# Redesigning a minibinder against a DUF6514 family protein

The target is a DUF6514 family protein from Dysosmobacter.

Target sequence: MEKSLAGIAWCKGNPVHYYLLTEELENELKLYGVSVSYLGETAQTRGLTLSYQGAMRLLDLLRRGTVTPVTACDVVMDWLLDQD

Starting binder: SKAKKYIEKFIEQIEKAIKKLEKLLKENEGNPYEQRVLKKKKKFFKKLKEKLEKGEVTAQDAVRLIAAFRALFGASISKSIIKLFYEFIEALAQ

This is the structural model for those sequences.
Amino acid sequence: MEKSLAGIAWCKGNPVHYYLLTEELENELKLYGVSVSYLGETAQTRGLTLSYQGAMRLLDLLRRGTVTPVTACDVVMDWLLDQD
Amino acid sequence: SKAKKYIEKFIEQIEKAIKKLEKLLKENEGNPYEQRVLKKKKKFFKKLKEKLEKGEVTAQDAVRLIAAFRALFGASISKSIIKLFYEFIEALAQ
């Protein structure tokens, strides 16, 4: 599984890092997820979407909201359930 | 067909998810926030069950479904079930 930095926000003077998670399935399909790191804590959710653009929009939503690991999974779950 | 086997197994897992969510709703009757979250998850699983029954599920729907299963069951979801989900996603995407 590949992890690449996609964005940074600042919370109380410390960086929050937002990573794109990429895993490869057979037939050259890629699954995308997200990871959020802040002050040594990490919250990650793999395999959220087949859409690179969808994953990048989620990462931008997380960054703009300065979402930290404590609430990251709830925000990602809400996003996942509202996809229609 | 092979697709029909996957659909039947996934419906079985969705029914287990709905039963777990119904139990959690009873356990959290005094928490309106948890009630709303749990009902939203239950509605999602019911909707995906309907799509599976109608043969209308897409590869992206299957990805959302496995991600929701992982969130609900965590480490208790079997690796063989996860493998079946990935095989289903790959078949749908072709």

All structures and binding effects here are computed, not measured.

## Arg70Tyr/Ala71Ile/Tyr86Asn/Gln94Leu

In the starting binder, the current lead, Arg70 lies against the target's like-charged Arg46, and Tyr86 packs on target Leu25 and Leu31. Ala71 and Gln94 make only glancing contact.

Predicted affinity is lowered. Ile71 gains target Thr45 and Met77, but Tyr70 finds no steady partner and Asn86 loses Leu31. A small polar amide probably covers the leucines less well than a ring.

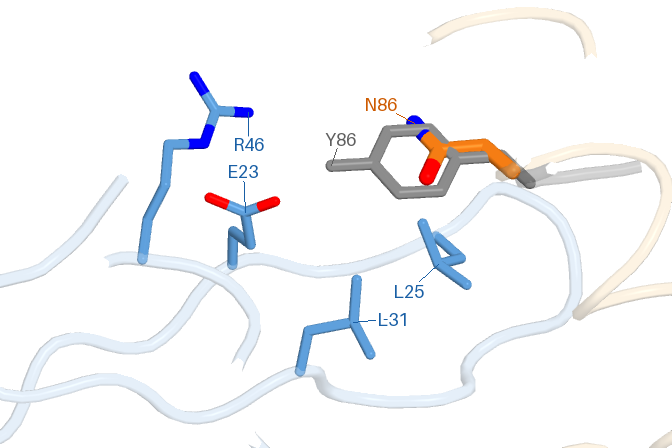
Tyr86Asn near target Leu25 and Leu31, with the old side chain gray, the new one orange and target residues blue. The close-ups each come from a single predicted structure, whose polar contacts are dashed; the text follows the consensus of the predictions, so the two can differ.

## Gln60Ser/Ala68Ser/Arg70Leu/Ala93Gln

Binder Gln60, in helix 3, hydrogen-bonds to target Thr49 and the Leu50 backbone. Ala68 grazes target Leu80, Arg70 meets Arg46, and Ala93 rests on Leu29.

Affinity probably sinks far below the current lead's. No reliable complex emerges, so explanations are tentative, but serine may be too short for Gln60's hydrogen bonds.

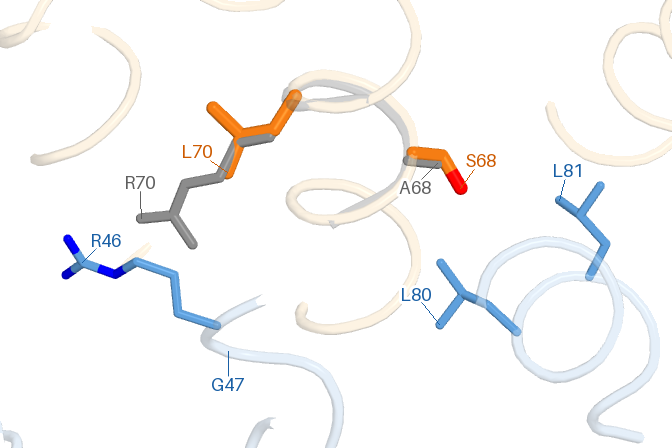
Arg70Leu and Ala68Ser, overlaid on the lead's pose, near target Arg46 and Leu80.

## Lys40Glu/Lys47Val/Ala71Glu/Ile89Pro

From helix 2, Lys40 forms salt bridges with target Asp78 and Asp82, and Lys47 with Asp84. Ala71 brushes target Met77, and Ile89 packs on Leu50.

The target is predicted to be engaged far worse, with no dependable pose. Glu40 would face like charges, and proline could disrupt helix 4.

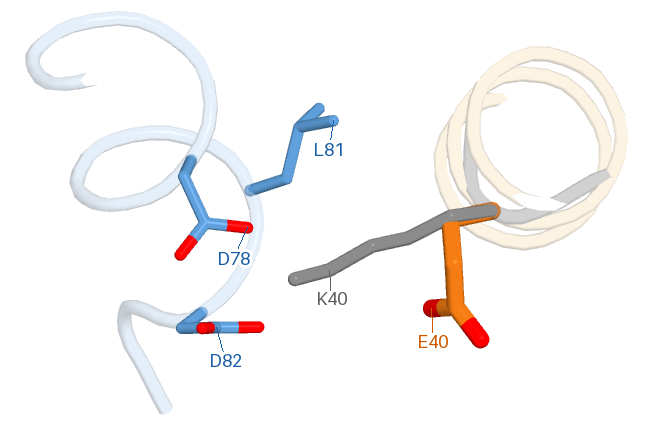
Lys40Glu, overlaid on the lead's pose, near target Asp78 and Asp82.

## Ala59Leu/Val63Trp/Arg70Tyr/Ile89Phe

Binder Val63 nestles among target Leu31, Leu48, Thr49 and Leu50. Ala59 and Ile89 also border Leu50, while Arg70 faces Arg46.

Modelled binding is severely impaired, and the placement is uncertain. Larger side chains may overcrowd the space around target Leu50.

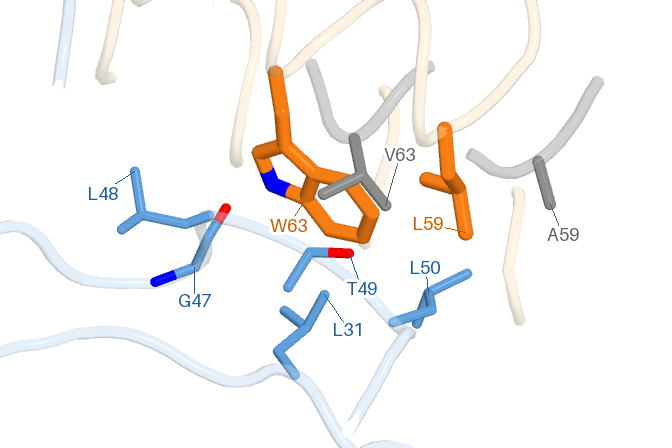
Val63Trp and Ala59Leu near target Leu31, Leu48 and Leu50.

## Lys40Asn/Ala59Gly/Arg64Asn/Glu90Lys

Binder Arg64 hydrogen-bonds to the backbone of target Leu80 and Leu81 and pairs with Asp84. Glu90 contacts target Leu25, Glu26 and Leu29. Lys40 bridges aspartates, and Ala59 skims Leu50.

The computed verdict is strongly unfavorable, without a trustworthy pose. Removing positive charges from the target's acidic helix is a plausible cause.

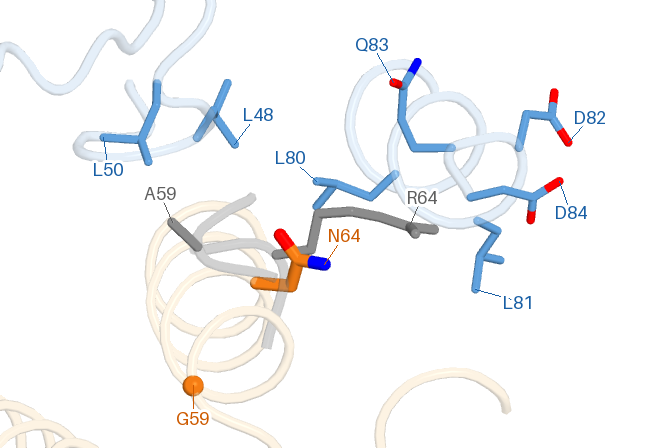
Arg64Asn and Ala59Gly near target Leu50, Leu80 and Asp84.

## Ala59Met/Ala68Pro/Tyr86Ile/Glu90Tyr

Tyr86 and Glu90, in helix 4, share target Leu25. Ala59 and Ala68 lightly touch target Leu50 and Leu80, respectively.

In silico, this looks like a major downgrade. Met59 adds little, and Tyr90 keeps a hydrogen bond to the target's Glu26 backbone, but Ile86 loses steady contact. Pro68 packs on target Met77 and Leu80 yet may distort helix 3, where Ala67 and Arg70 lose contacts.

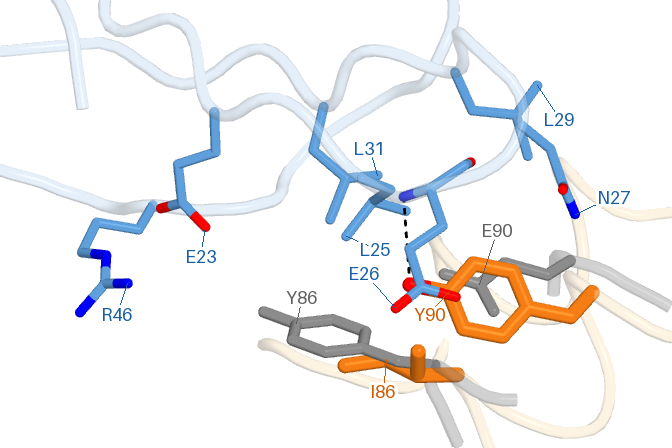
Glu90Tyr and Tyr86Ile near target Leu25, Glu26 and Leu31.

## Glu34Ile/Leu38Gly/Arg64Asn/Tyr86Lys

Glu34 and Leu38, in helix 2, have no steady target partners. Arg64 meets the target's last helix, and Tyr86 its strand leucines.

Predicted affinity falls sharply, and no pose is convincing. Glycine may destabilize helix 2, while Lys86 would bring charge to a hydrophobic patch.

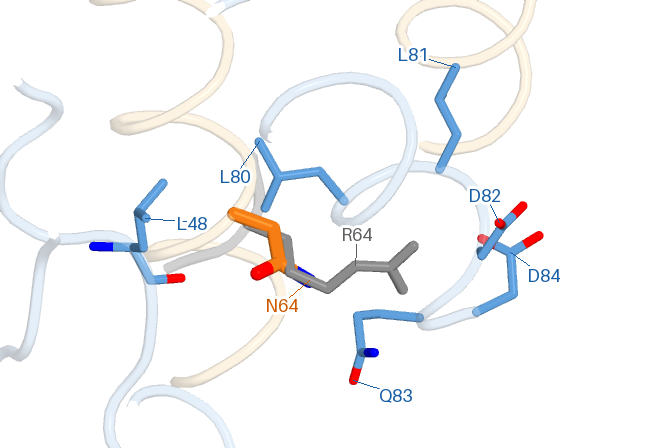
Arg64Asn near target Leu80, Gln83 and Asp84.

## Lys47Arg/Gln60Leu/Val63Ile/Glu90Tyr

Binder Gln60 and Val63 hold the target loop around Thr49. Lys47 pairs with target Asp84, and Glu90 bonds to the Glu26 backbone.

This mutant's affinity probably drops far below the current lead's, and its position is unresolved. Leucine cannot make Gln60's side-chain hydrogen bonds, which may contribute.

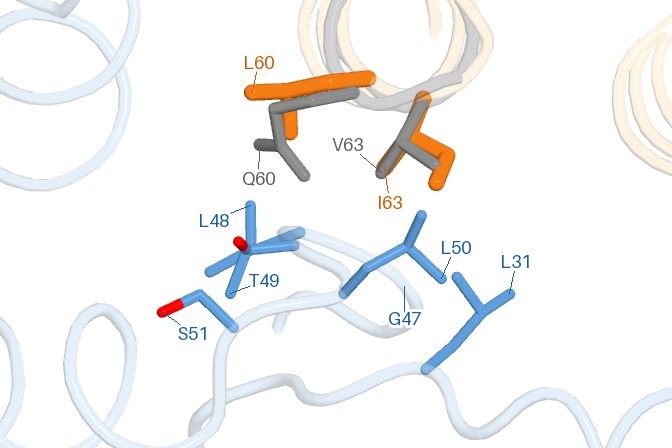
Val63Ile and Gln60Leu near target Thr49 and Leu50.

## Phe44Arg/Ala68Gly/Arg70Asn/Glu90Pro

Binder Phe44 packs on target Leu81, with Ala68 near Leu80. Arg70 adjoins target Arg46, and Glu90 lies over Leu25.

Engagement is expected to be much poorer, with no credible pose. Arg44 would put charge against a leucine, and glycine and proline may weaken their helices.

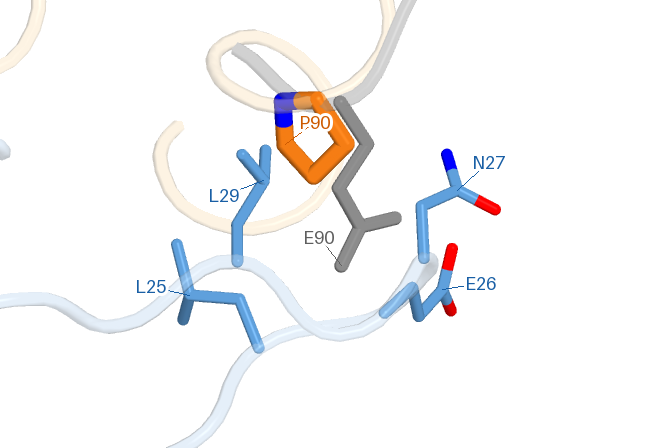
Glu90Pro near target Leu25, Glu26 and Leu29.

## Lys47Phe/Arg64Gln/Ala71Ser/Ile89Leu

Binder Lys47 and Arg64 both pair with target Asp84. Ala71 grazes target Met77, and Ile89 touches Leu50.

The model reports greatly impaired binding and no settled arrangement. Leaving Asp84 without either positive partner may be responsible.

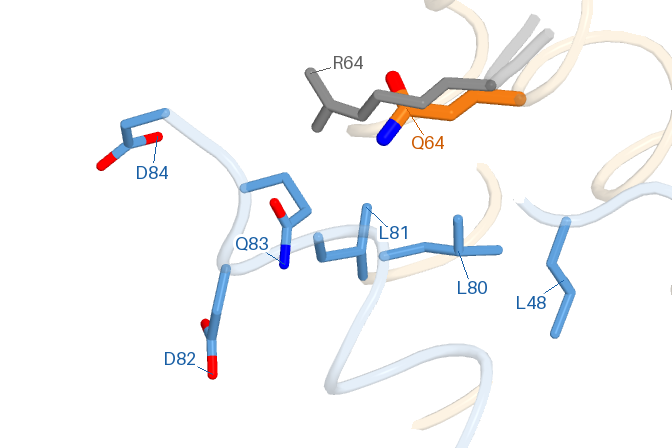
Arg64Gln near target Leu80, Gln83 and Asp84.

## Ala59Lys/Gln60Met/Ala68His/Ala93Leu

Binder Ala59, Ala68 and Ala93 sit by target Leu50, Leu80 and Leu29, respectively. Gln60 bonds to the Thr49 loop.

The prediction is decidedly unfavorable, and docking is uncertain. Methionine lacks glutamine's amide, and the alanine sites may have little spare room.

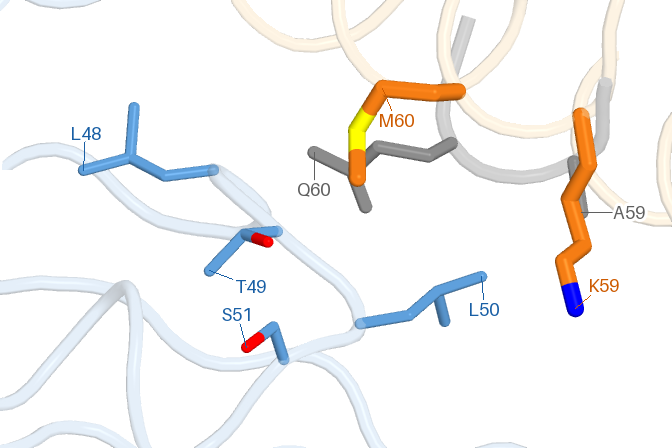
Gln60Met and Ala59Lys near target Thr49 and Leu50.

## Lys47Asp/Ala59Ser/Arg64Gln/Tyr86Ala

Binder Lys47 and Arg64 flank target Asp84, Ala59 borders Leu50, and Tyr86 covers Leu25 and Leu31.

Computationally, this is a steep downgrade, with no reliable pose. Asp47 could repel target Asp84, and alanine offers the leucines little surface.

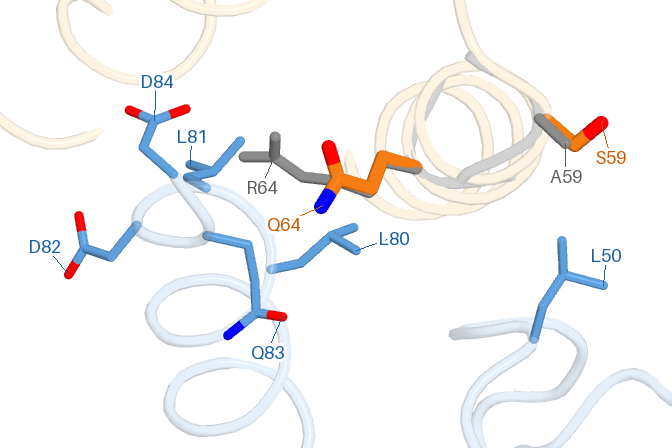
Arg64Gln and Ala59Ser, overlaid on the lead's pose, near target Leu50 and Asp84.

## Val37Met/Lys42Leu/Leu48Lys/Ala71Gly

Binder Val37, Lys42 and Leu48, in helix 2, make no steady target contact. Ala71 skims target Met77.

Predicted affinity is raised, and this mutant becomes the current lead. Met37 just reaches target Asp78, and Lys48 just reaches Asp84; Leu42 and Gly71 add no contact. Binder Lys41 gains target Leu81 and Ala67 gains Leu48, while Arg70 and Glu90 lose some packing. Lysine may suit the acidic surroundings, but these modest shifts do not clearly explain the gain.

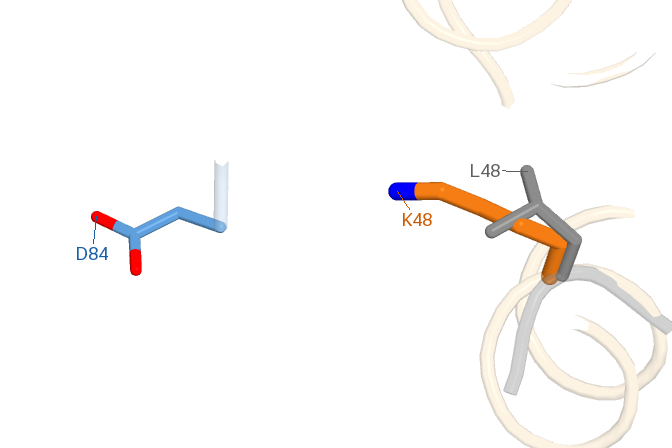
Leu48Lys near target Asp84.

## Lys9Val/Lys47Arg/Arg64His/Glu90Val

In the current lead, Lys9 is off the interface and Lys47 only brushes target Asp84. Arg64 packs and hydrogen-bonds at target Leu80 and Gln83, while Glu90 sits near the like-charged Glu26.

Affinity probably rises, and all the replacements carry forward. Val9 makes no contact. Arg47 forms a salt bridge with target Asp84, His64 keeps the packing without the hydrogen bonds, and Val90 rests on Leu25 and Glu26. The restored bridge and relieved repulsion may outweigh the lost hydrogen bonds. Lys47Arg also appeared in a poor mutant, so context matters.

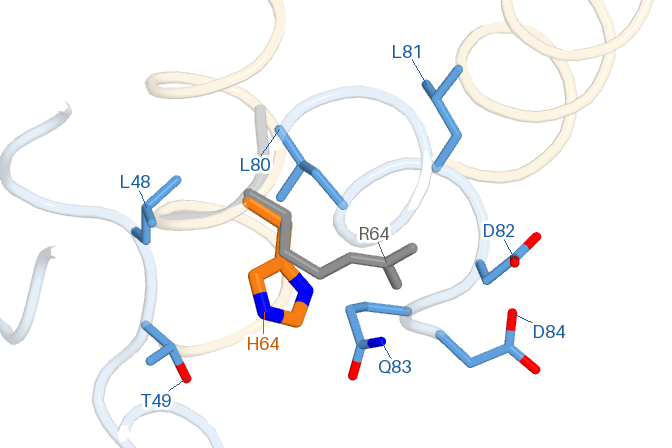
Arg64His near target Leu80 and Gln83.

## Phe44Met/Arg47Lys/Gln60Lys/Val63Ile

Binder Phe44 covers target Leu81, Arg47 bridges to Asp84, and Gln60 and Val63 grip the Thr49 loop.

The target is predicted to be engaged far worse than by the current lead. Met44 keeps Leu81, but Lys47 loses Asp84, which binder Lys48 takes up. Lys60 and Ile63 both lose target Thr49, and Ala67 loses its packing, suggesting a loosened hold on the loop.

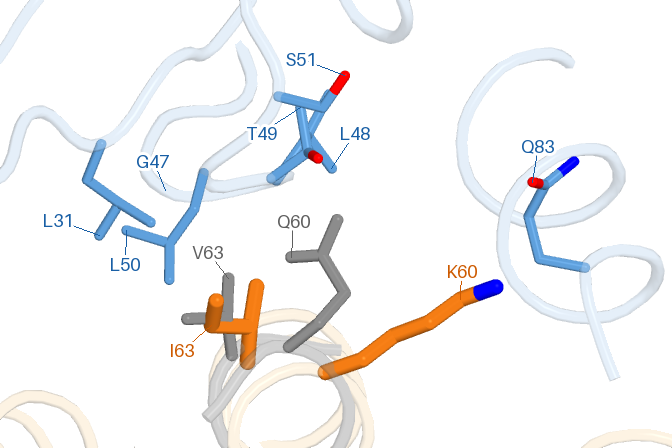
Val63Ile and Gln60Lys near target Thr49, Leu50 and Gln83.

## Tyr33Phe/Arg36Tyr/Lys41Ala/Glu50Lys

Along helix 2, Tyr33 and Glu50 lack steady partners, Arg36 grazes target Asp78, and Lys41 packs on Met77 and Leu81.

Modelled binding improves, and these replacements are kept. Phe33 packs on target Asp74, Tyr36 packs on and hydrogen-bonds to Asp78, and Ala41 retains Leu81. Lys50 makes no contact. Binder Met37 now reaches target Met77, while Arg47 and Lys48 bond to the target's terminal backbone. A longer contact between the helices likely helps, though no replacement is tested alone.

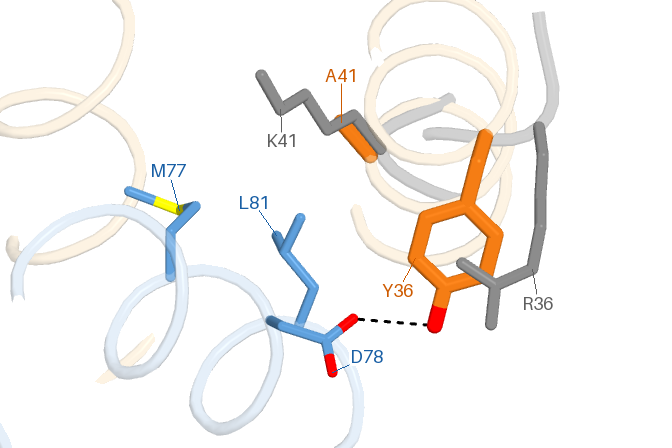
Lys41Ala and Arg36Tyr near target Met77, Asp78 and Leu81.

## The final design

This last mutant is the best overall, with a confidently modelled interface and far better predicted binding than the start.

Final binder: SKAKKYIEVFIEQIEKAIKKLEKLLKENEGNPFEQYMLKKALKFFKRKKKKLEKGEVTAQDAVHLIAAFRGLFGASISKSIIKLFYEFIVALAQ

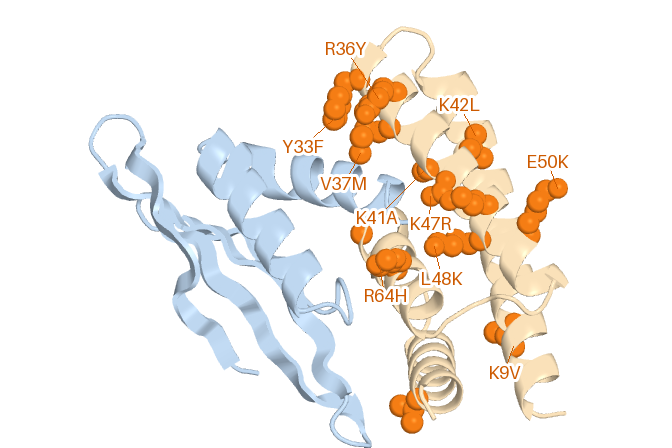
The final complex, with the target pale blue, the binder pale orange and changed side chains as orange spheres.

## What the predictions favor

Because replacements came in groups, these preferences are inferences.

Against the target's acidic end, the predictions favor positive side chains at binder positions 40, 47 and 48, with Tyr36 bonding to target Asp78 and Phe33 covering Asp74. Binder Met37, Ala41, Phe44, His64 and Leu72 supply packing around target Met77, Leu80 and Leu81.

At the target's Thr49 loop, they favor binder Gln60 for hydrogen bonds and compact Val63 and Ala67 for packing. Over the target's strands, they favor aromatic Tyr86, uncharged Val90 and small Ala93. Every mutant that replaces Gln60, Val63 or Tyr86 is predicted to bind worse.

The predictions discourage acidic residues facing the target's aspartates, added bulk around target Leu50, and prolines within the binder's helices.